A helical surface that mixes charged, amide and aliphatic side chains poses an awkward chemical problem. A binder gains by covering the hydrocarbon, but in doing so it strips water from polar groups nearby, which then need new partners. The site on this target, a bacterial DUF1318 domain-containing protein, presented that problem to a nanobody (VHH).

Target sequence: MNRKGYLFWIMAALLATSFLFSTPVFAGDIKARMKSRLPKIVQLKAKGVIGETNDGFLAFVGAQKAEQDLVAAENEDRKKVYQAIAKQQGTSAKVVGQRRALQIAEKAQPGEWLQDAGGKWYRK

Starting nanobody: QLQLVESGGGLVQAGGSLRLSCTASGSTFHMGWFRQGPGKEREFVAYIIVSTGGTYYADSVKGRFTISRDNAKNTLYLQMNSLKSEDTAVYYCAASTGPDSLTAVWGKGTRVTVSS

Folding the sequences together gives this model.
Amino acid sequence: MNRKGYLFWIMAALLATSFLFSTPVFAGDIKARMKSRLPKIVQLKAKGVIGETNDGFLAFVGAQKAEQDLVAAENEDRKKVYQAIAKQQGTSAKVVGQRRALQIAEKAQPGEWLQDAGGKWYRK
Amino acid sequence: QLQLVESGGGLVQAGGSLRLSCTASGSTFHMGWFRQGPGKEREFVAYIIVSTGGTYYADSVKGRFTISRDNAKNTLYLQMNSLKSEDTAVYYCAASTGPDSLTAVWGKGTRVTVSS
Repeated sequence: MNRKGYLFWIMAALLATSFLFSTPVFAGDIKARMKSRLPKIVQLKAKGVIGETNDGFLAFVGAQKAEQDLVAAENEDRKKVYQAIAKQQGTSAKVVGQRRALQIAEKAQPGEWLQDAGGKWYRK
Repeated sequence: QLQLVESGGGLVQAGGSLRLSCTASGSTFHMGWFRQGPGKEREFVAYIIVSTGGTYYADSVKGRFTISRDNAKNTLYLQMNSLKSEDTAVYYCAASTGPDSLTAVWGKGTRVTVSS
């Protein structure tokens, strides 16, 4: 837990705009958060609660919205990773996500929910 | 360093066919075709898993385009049949060098123009 980072953010908000700088997220921090979520993501996929979109994000397949905060947090981290790769390669985050979706679909277990190129859900 | 060289683009009448090629200078894991039409974002066209030969297609090209690979020549192909004016684009070959690599190597592209 980064208690200093939290207190610094609060004090910057109270002291006007003199503390305006982006809060960089280290690649290591993102990787650690994504790793920590992986067991729950695997469970949600196995239960058919979530699937993988064709642009590299998690989505709920049906009406059950278990673990909404976890899914949202994972998608935020994925977006940051895709944006960073896109900047490095001179392309868009959408293209990076689309390529990642194909890699994910290759590795998916039988029965997991995926999207085809037109956005239609199917089971592997 | 992996390099990808596309060829086979050109001008063709609607309903016609073209075959695109992409030669890789080294080992690849996943290869695919993307395209960028005038004023549009780059979009997925077709993808092949080099190790298994599994293929995936965008809905807009299913049944008209066929992706294939000649492993001995290290060459990826896109056979494009029943071409439409909407298929006009620069076609890019992309490849990964690792099974989990989030980065791709891109070719310079080959232009396909479909006249009505």

All structures and outcomes came from computational prediction, and none was measured in a laboratory. Residues are numbered sequentially along each chain, without an antibody numbering scheme. Each trial altered the incumbent, meaning the best design up to that point, and was compared with it. The first incumbent was the starting nanobody, which could not be placed on the target with confidence.

## Trial 1: Ser101Pro

Ser101Pro, in the nanobody's third binding loop (CDR3), reduced predicted binding. Proline restricts the backbone and removes an amide hydrogen, but neither design had a reliable pose, so contacts could not explain the result.

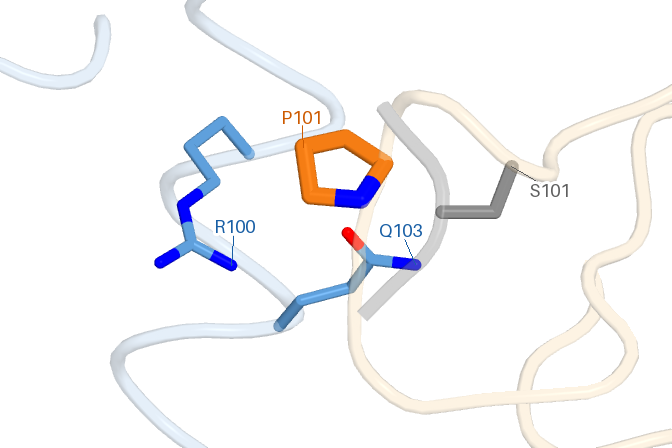
Ser101Pro is shown with the old side chain in gray, the new one in orange, and target Arg100 and Gln103 in blue. Only one of the repeated predictions is pictured each time, with dashes for its possible hydrogen bonds; a bond that most other predictions lack is treated as absent in the text.

## Trial 2: Tyr47Asn + Ala104Asn

Tyr47Asn + Ala104Asn underperformed the starting design in silico. Polar amides replaced a framework aromatic ring and a CDR3 methyl group. The binding mode remained uncertain, and the two effects could not be separated.

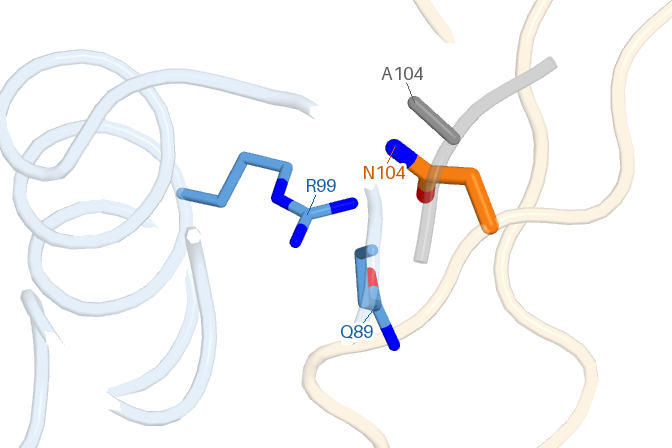
Ala104Asn is shown with target Gln89 and Arg99.

## Trial 3: Leu102Pro

With Leu102Pro, the nanobody was predicted to bind more weakly. Losing a hydrophobic side chain or constraining CDR3 could have been responsible, though there was no trustworthy complex to check either idea against. The starting design remained the incumbent.

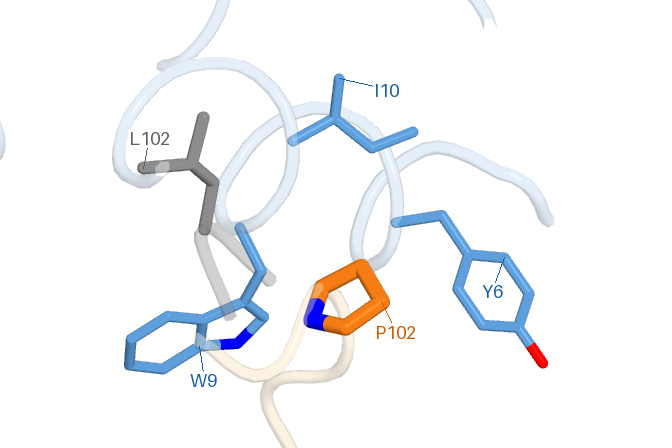
Leu102Pro is shown with target Tyr6, Trp9 and Ile10, with the old binder laid onto the new pose.

## Trial 4: Ile49Lys

Ile49Lys improved predicted binding and was carried forward. A credible pose now emerged, in which the lysine, at the start of the second binding loop (CDR2), lay against target Glu106. A flexible chain ending in a positive charge plausibly suited this acidic neighbor better than a branched hydrocarbon, although the contact at this stage was packing alone.

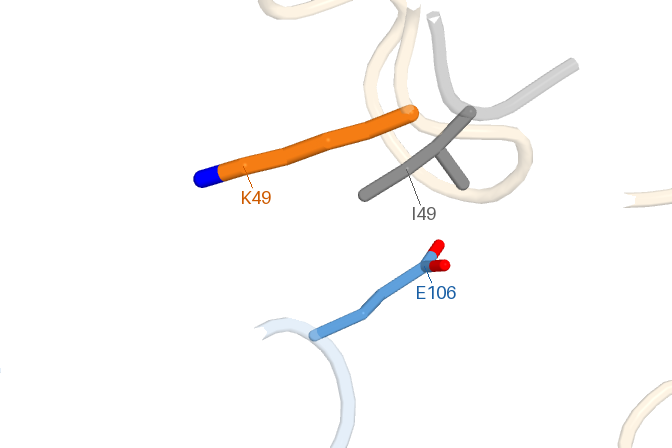
Ile49Lys is shown with target Glu106.

## Trial 5: Pro99Asp

Predicted binding was reduced by Pro99Asp. This CDR3 proline had only grazed target Gln103 and Lys107, yet the pose became uncertain without it. Its value may have lain in shaping the loop, or the added carboxylate may have been poorly placed.

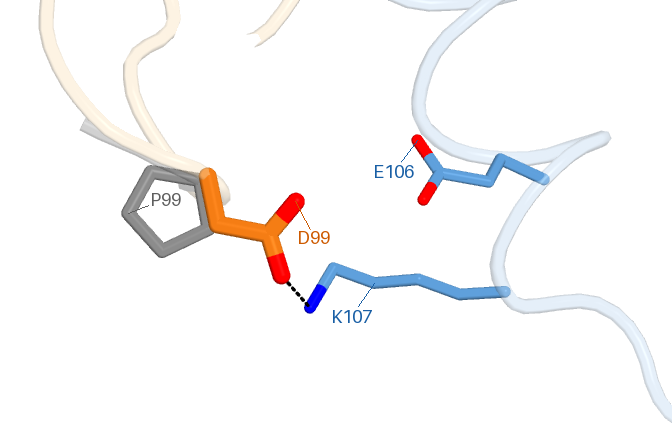
Pro99Asp is shown with target Glu106 and Lys107.

## Trial 6: Ala104Trp

The Ala104Trp variant was predicted to bind more weakly than the incumbent. Alanine had made a backbone hydrogen bond to target Gln89 while resting against target Arg99. With tryptophan there was no dependable pose, suggesting that an indole ring did not fit where the chains approached so closely.

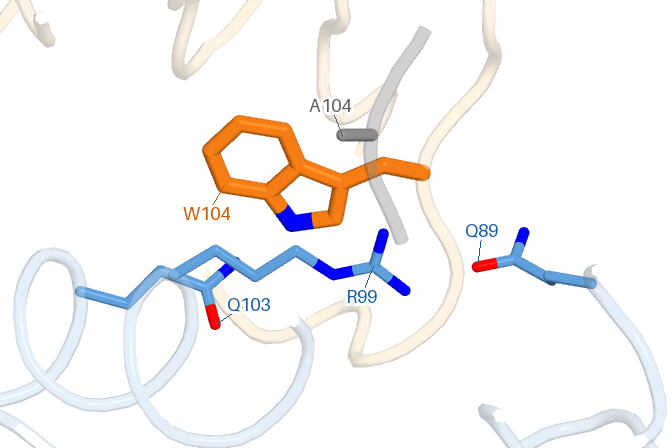
Ala104Trp is shown with target Gln89, Arg99 and Gln103.

## Trial 7: Ser51Leu + Ala104Asp

Ser51Leu + Ala104Asp greatly reduced predicted binding. Binder Ser51 had hydrogen-bonded to target Glu106, which a leucine side chain cannot do. Aspartate might seem a natural partner for target Arg99, but it also put a charge that is costly to dehydrate beside the backbone bond to target Gln89. The pose became unreliable, and either change could have been responsible.

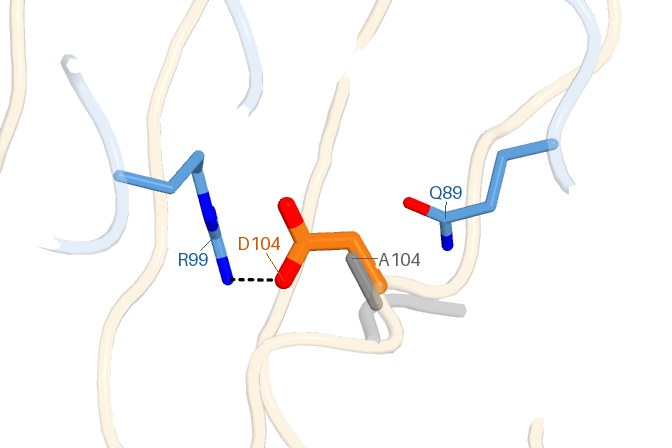
Ala104Asp is shown with target Gln89 and Arg99.

## Trial 8: Tyr47Ile + Thr103Ser

In silico, Tyr47Ile + Thr103Ser underperformed by a wide margin. Binder Tyr47 had covered target Leu102 and hydrogen-bonded to target Glu106, while binder Thr103 had sat against target Ile85 and Gln89. The pair removed a phenol ring and a methyl group, and the lost surface may explain why no clear binding mode survived.

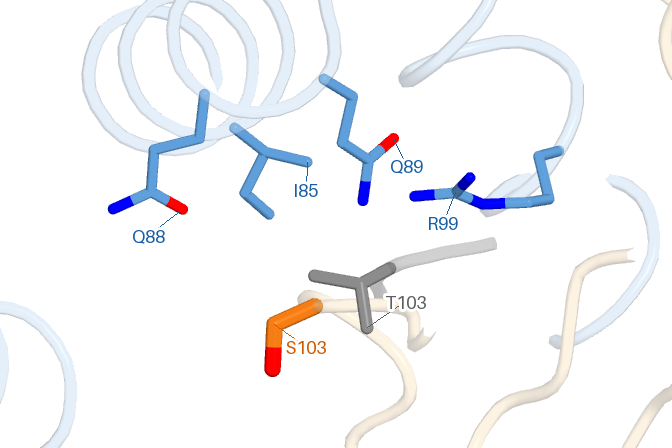
Thr103Ser is shown with target Ile85, Gln88, Gln89 and Arg99.

## Trial 9: Gly54Arg

The Gly54Arg variant was predicted to bind more tightly and became the incumbent, with Lys49 retained. Glycine at this CDR2 position had made no consistent contact. Arginine reached target Glu106, packed against it and formed a salt bridge. It also came near the positive charge of target Lys124, but the attraction apparently outweighed any repulsion.

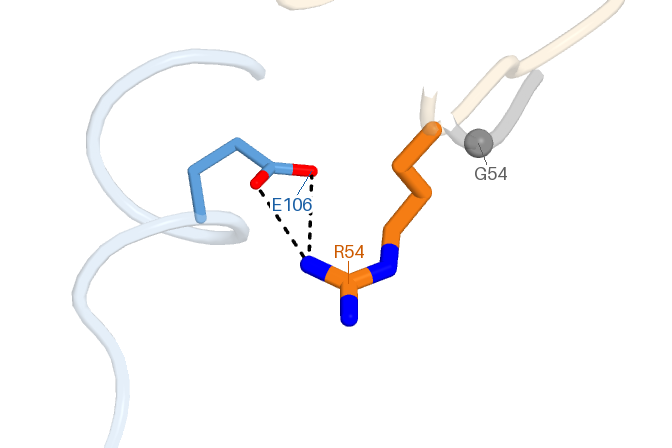
Gly54Arg is shown with target Glu106.

## Trial 10: Arg54His + Ala104Leu

Predicted binding was sharply reduced by Arg54His + Ala104Leu, and the variant could not be docked with confidence. Histidine, shorter and mostly neutral, was unlikely to preserve the salt bridge to target Glu106. Leucine added bulk where alanine had met target Gln89 and Arg99. Both were plausible liabilities.

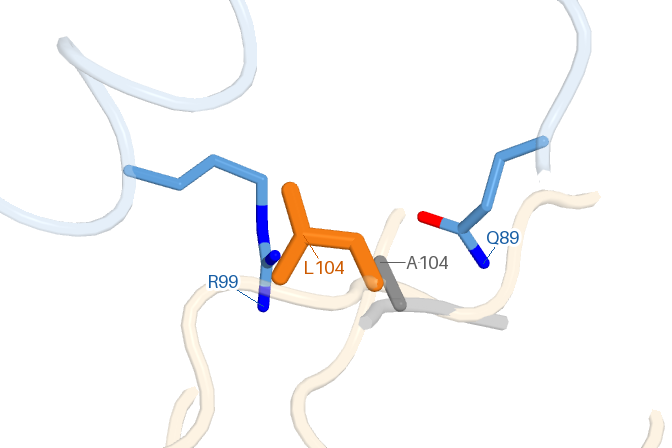
Ala104Leu is shown with target Gln89 and Arg99, with the variant laid onto the earlier design's pose.

## Trial 11: Tyr47Val + Thr103Tyr

With Tyr47Val + Thr103Tyr, the nanobody was predicted to bind far more weakly. Valine removed the ring that had lain against target Leu102 and Glu106, while tyrosine enlarged the side chain facing target Ile85 and Gln89. No reliable pose resulted, and the outcome judged only the combination.

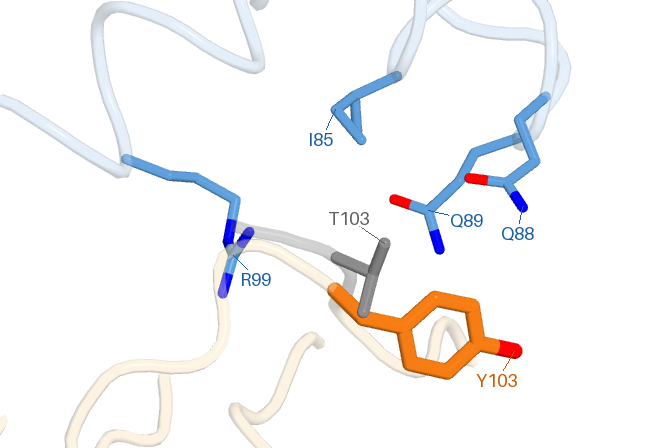
Thr103Tyr is shown with target Ile85, Gln88, Gln89 and Arg99, with the variant superimposed on the earlier design's pose.

## Trial 12: Arg54Ala + Tyr56His

Arg54Ala + Tyr56His underperformed the incumbent in silico. Alanine gave up the arginine's packing and salt bridge with target Glu106. Histidine still touched target Leu102 but lost the tyrosine's packing and hydrogen bond with that same glutamate. Both changes thus withdrew partners from one carboxylate, the likely source of the loss.

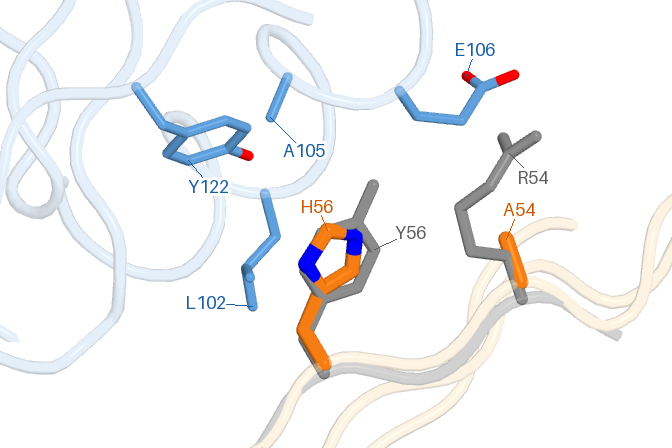
Arg54Ala + Tyr56His is shown with target Leu102, Ala105, Glu106 and Tyr122.

## Trial 13: Ser101Met + Leu102Ile

Ser101Met + Leu102Ile caused a large reduction in predicted binding. Binder Ser101 and Leu102 had made backbone hydrogen bonds to target Gln103 and Arg99, respectively, and the leucine had also packed against target Ile85 and Arg100. The variant lacked a well-defined pose. Backbone bonds depend on loop shape, which a longer side chain or a relocated branch could have disturbed.

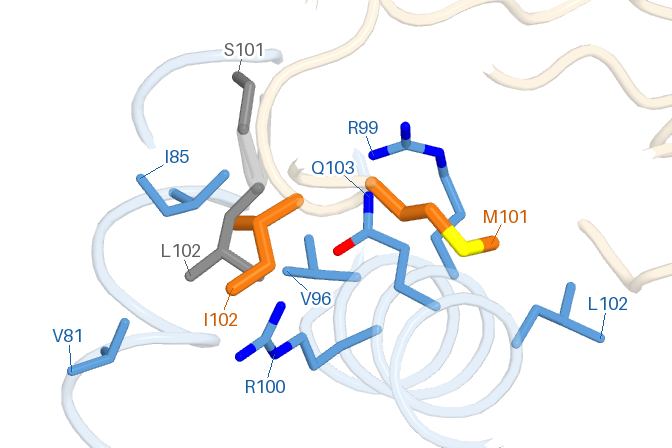
Ser101Met + Leu102Ile, laid onto the earlier design's pose, is shown with target residues including Ile85, Arg99, Arg100 and Gln103.

## Trial 14: Ser101Thr

The Ser101Thr variant was predicted to bind much more weakly. Threonine keeps the hydroxyl and adds only a methyl group, yet confidence in the pose was lost. Branching next to the main chain may have crowded the backbone hydrogen bond to target Gln103.

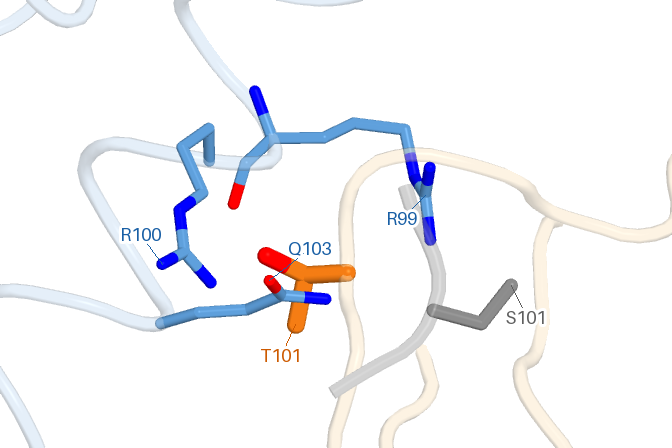
Ser101Thr is shown with target Arg99, Arg100 and Gln103, with the variant laid onto the earlier design's pose.

## Trial 15: Ser96Glu + Thr103Tyr

Ser96Glu + Thr103Tyr greatly improved predicted binding, and both CDR3 changes were carried forward. Serine had scarcely reached target Arg99 and Gln103, whereas the longer glutamate formed a salt bridge with the former and both hydrogen-bonded and packed with the latter. Tyrosine kept threonine's contacts with target Ile85 and Gln89, adding packing and a hydrogen bond with target Gln88.

Nearby, binder Asp100 gained a salt bridge to target Arg100 and packing against target Lys107, while binder Leu102 lost its contact with target Arg100. Neither change could take sole credit. Thr103Tyr had also been part of the large loss in trial 11, a reminder that one change can appear in pairs with opposite outcomes.

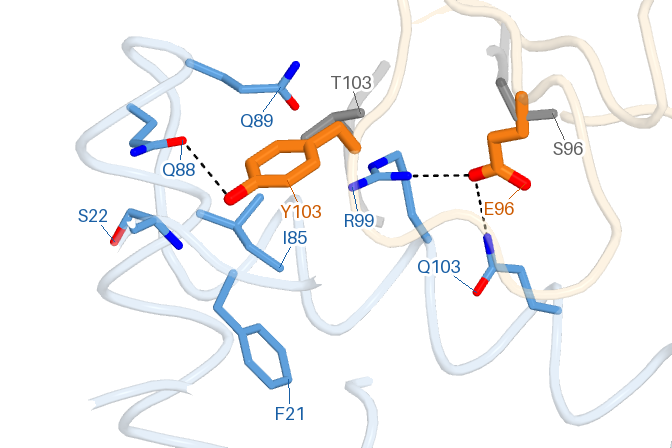
Ser96Glu + Thr103Tyr is shown with target residues including Ile85, Gln88, Gln89, Arg99 and Gln103.

## Trial 16: Arg54Leu

Arg54Leu reduced predicted binding. Leucine found no stable contact in place of the salt bridge to target Glu106. Binder His30 gained a hydrogen bond to that glutamate, but binder Tyr56 lost its own, and binder Glu96 no longer packed against target Gln103. Together with the glycine, histidine and alanine variants, this suggested that position 54 benefited from length combined with positive charge.

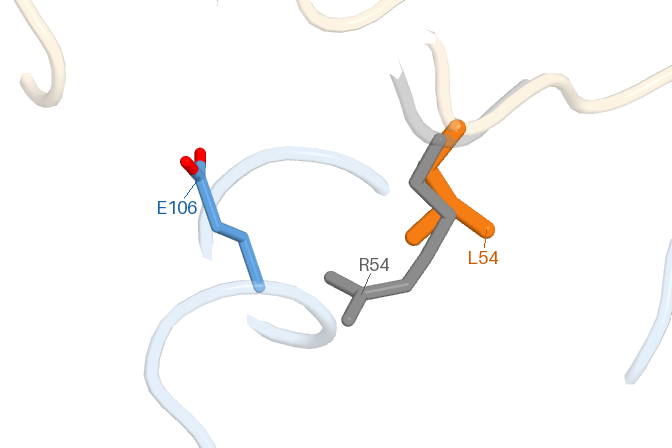
Arg54Leu is shown with target Glu106.

## Trial 17: Glu96Gln

Glu96Gln heavily underperformed the incumbent in silico. Glutamine has nearly the shape of glutamate without the charge, and it only brushed target Arg99 and Gln103, losing the salt bridge and hydrogen bond. Binder Leu102 regained contact with target Arg100, but packing was lost between binder Asp100 and target Lys107 and between binder Trp106 and target Thr91. Since binder Tyr103 was retained, the comparison pointed to the charge at position 96 as a major contributor.

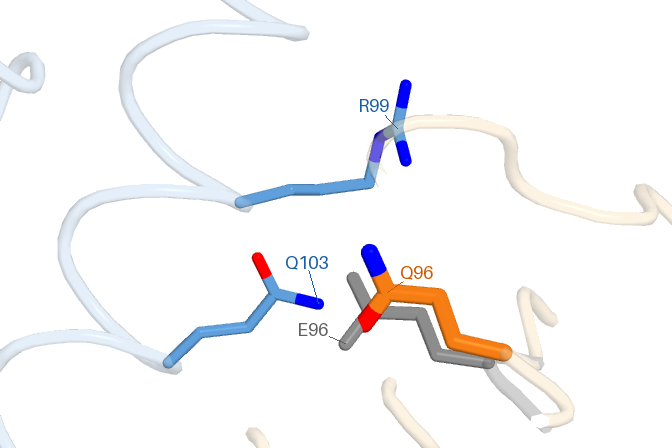
Glu96Gln is shown with target Arg99 and Gln103.

## Trial 18: Ala104Thr

Predicted binding was greatly reduced by Ala104Thr. Even this modest enlargement, where alanine had bonded through the backbone to target Gln89 and touched target Arg99, left the pose uncertain. Every replacement tried here was larger than alanine, so limited room was a reasonable inference. Size was probably not the whole story, since tryptophan had cost less in an earlier incumbent.

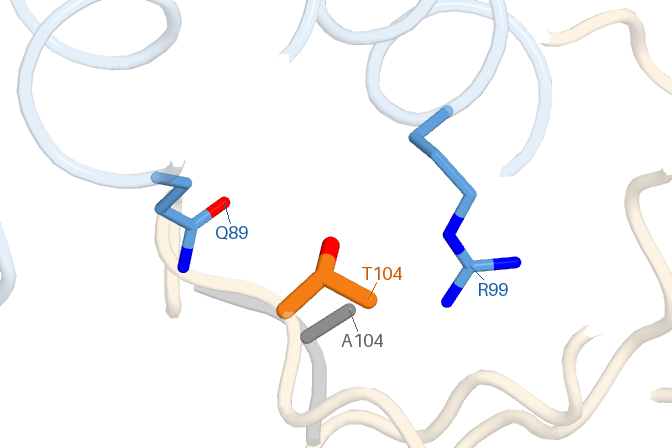
Ala104Thr is shown with target Gln89 and Arg99.

## What the predictions favored

The best design carried Ile49Lys + Gly54Arg + Ser96Glu + Thr103Tyr. It was predicted to bind far more tightly than the start, with a confidently modelled interface.

Final nanobody: QLQLVESGGGLVQAGGSLRLSCTASGSTFHMGWFRQGPGKEREFVAYIKVSTGRTYYADSVKGRFTISRDNAKNTLYLQMNSLKSEDTAVYYCAAETGPDSLYAVWGKGTRVTVSS

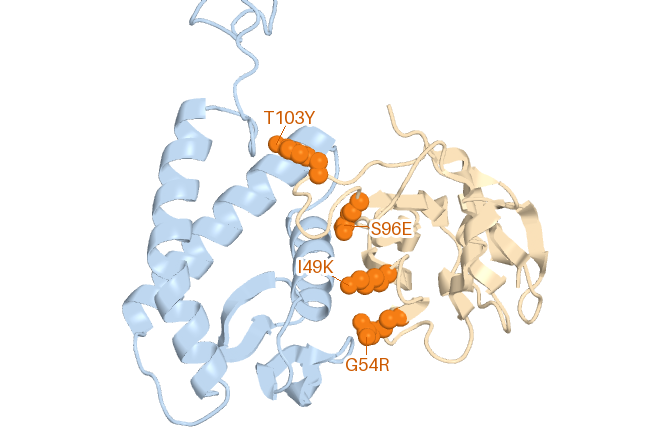
The whole final complex is shown with the target in pale blue, the binder in pale orange, and side chains that differ from the start as orange spheres.

The predictions favored charged side chains able to reach opposite charges on the target. Binder Lys49 and Arg54 both formed salt bridges with target Glu106 in the final model, supported by a hydrogen bond from binder Tyr56. In CDR3 the signs were reversed: binder Glu96 paired with target Arg99, and binder Asp100 with target Arg100 and Lys107.

Aromatic and aliphatic side chains supplied the surrounding packing. Binder Phe44, Tyr47 and Tyr56 covered target Leu102, and binder Phe34 and Trp106 met target Val95, although the phenylalanines and tryptophan were never varied. Binder Leu102 and Tyr103 lay against target Ile85, with the tyrosine also hydrogen-bonding to target Gln88.

The predictions disfavored neutral replacements at binder positions 54 and 96, every pair that removed the ring at 47, and disturbance of Pro99 or of the backbone-bonded Ser101, Leu102 and Ala104. They favored a binder with long positive side chains at 49 and 54, a carboxylate at 96, its hydrophobic contacts intact, and small, unbranched residues at 101 and 104.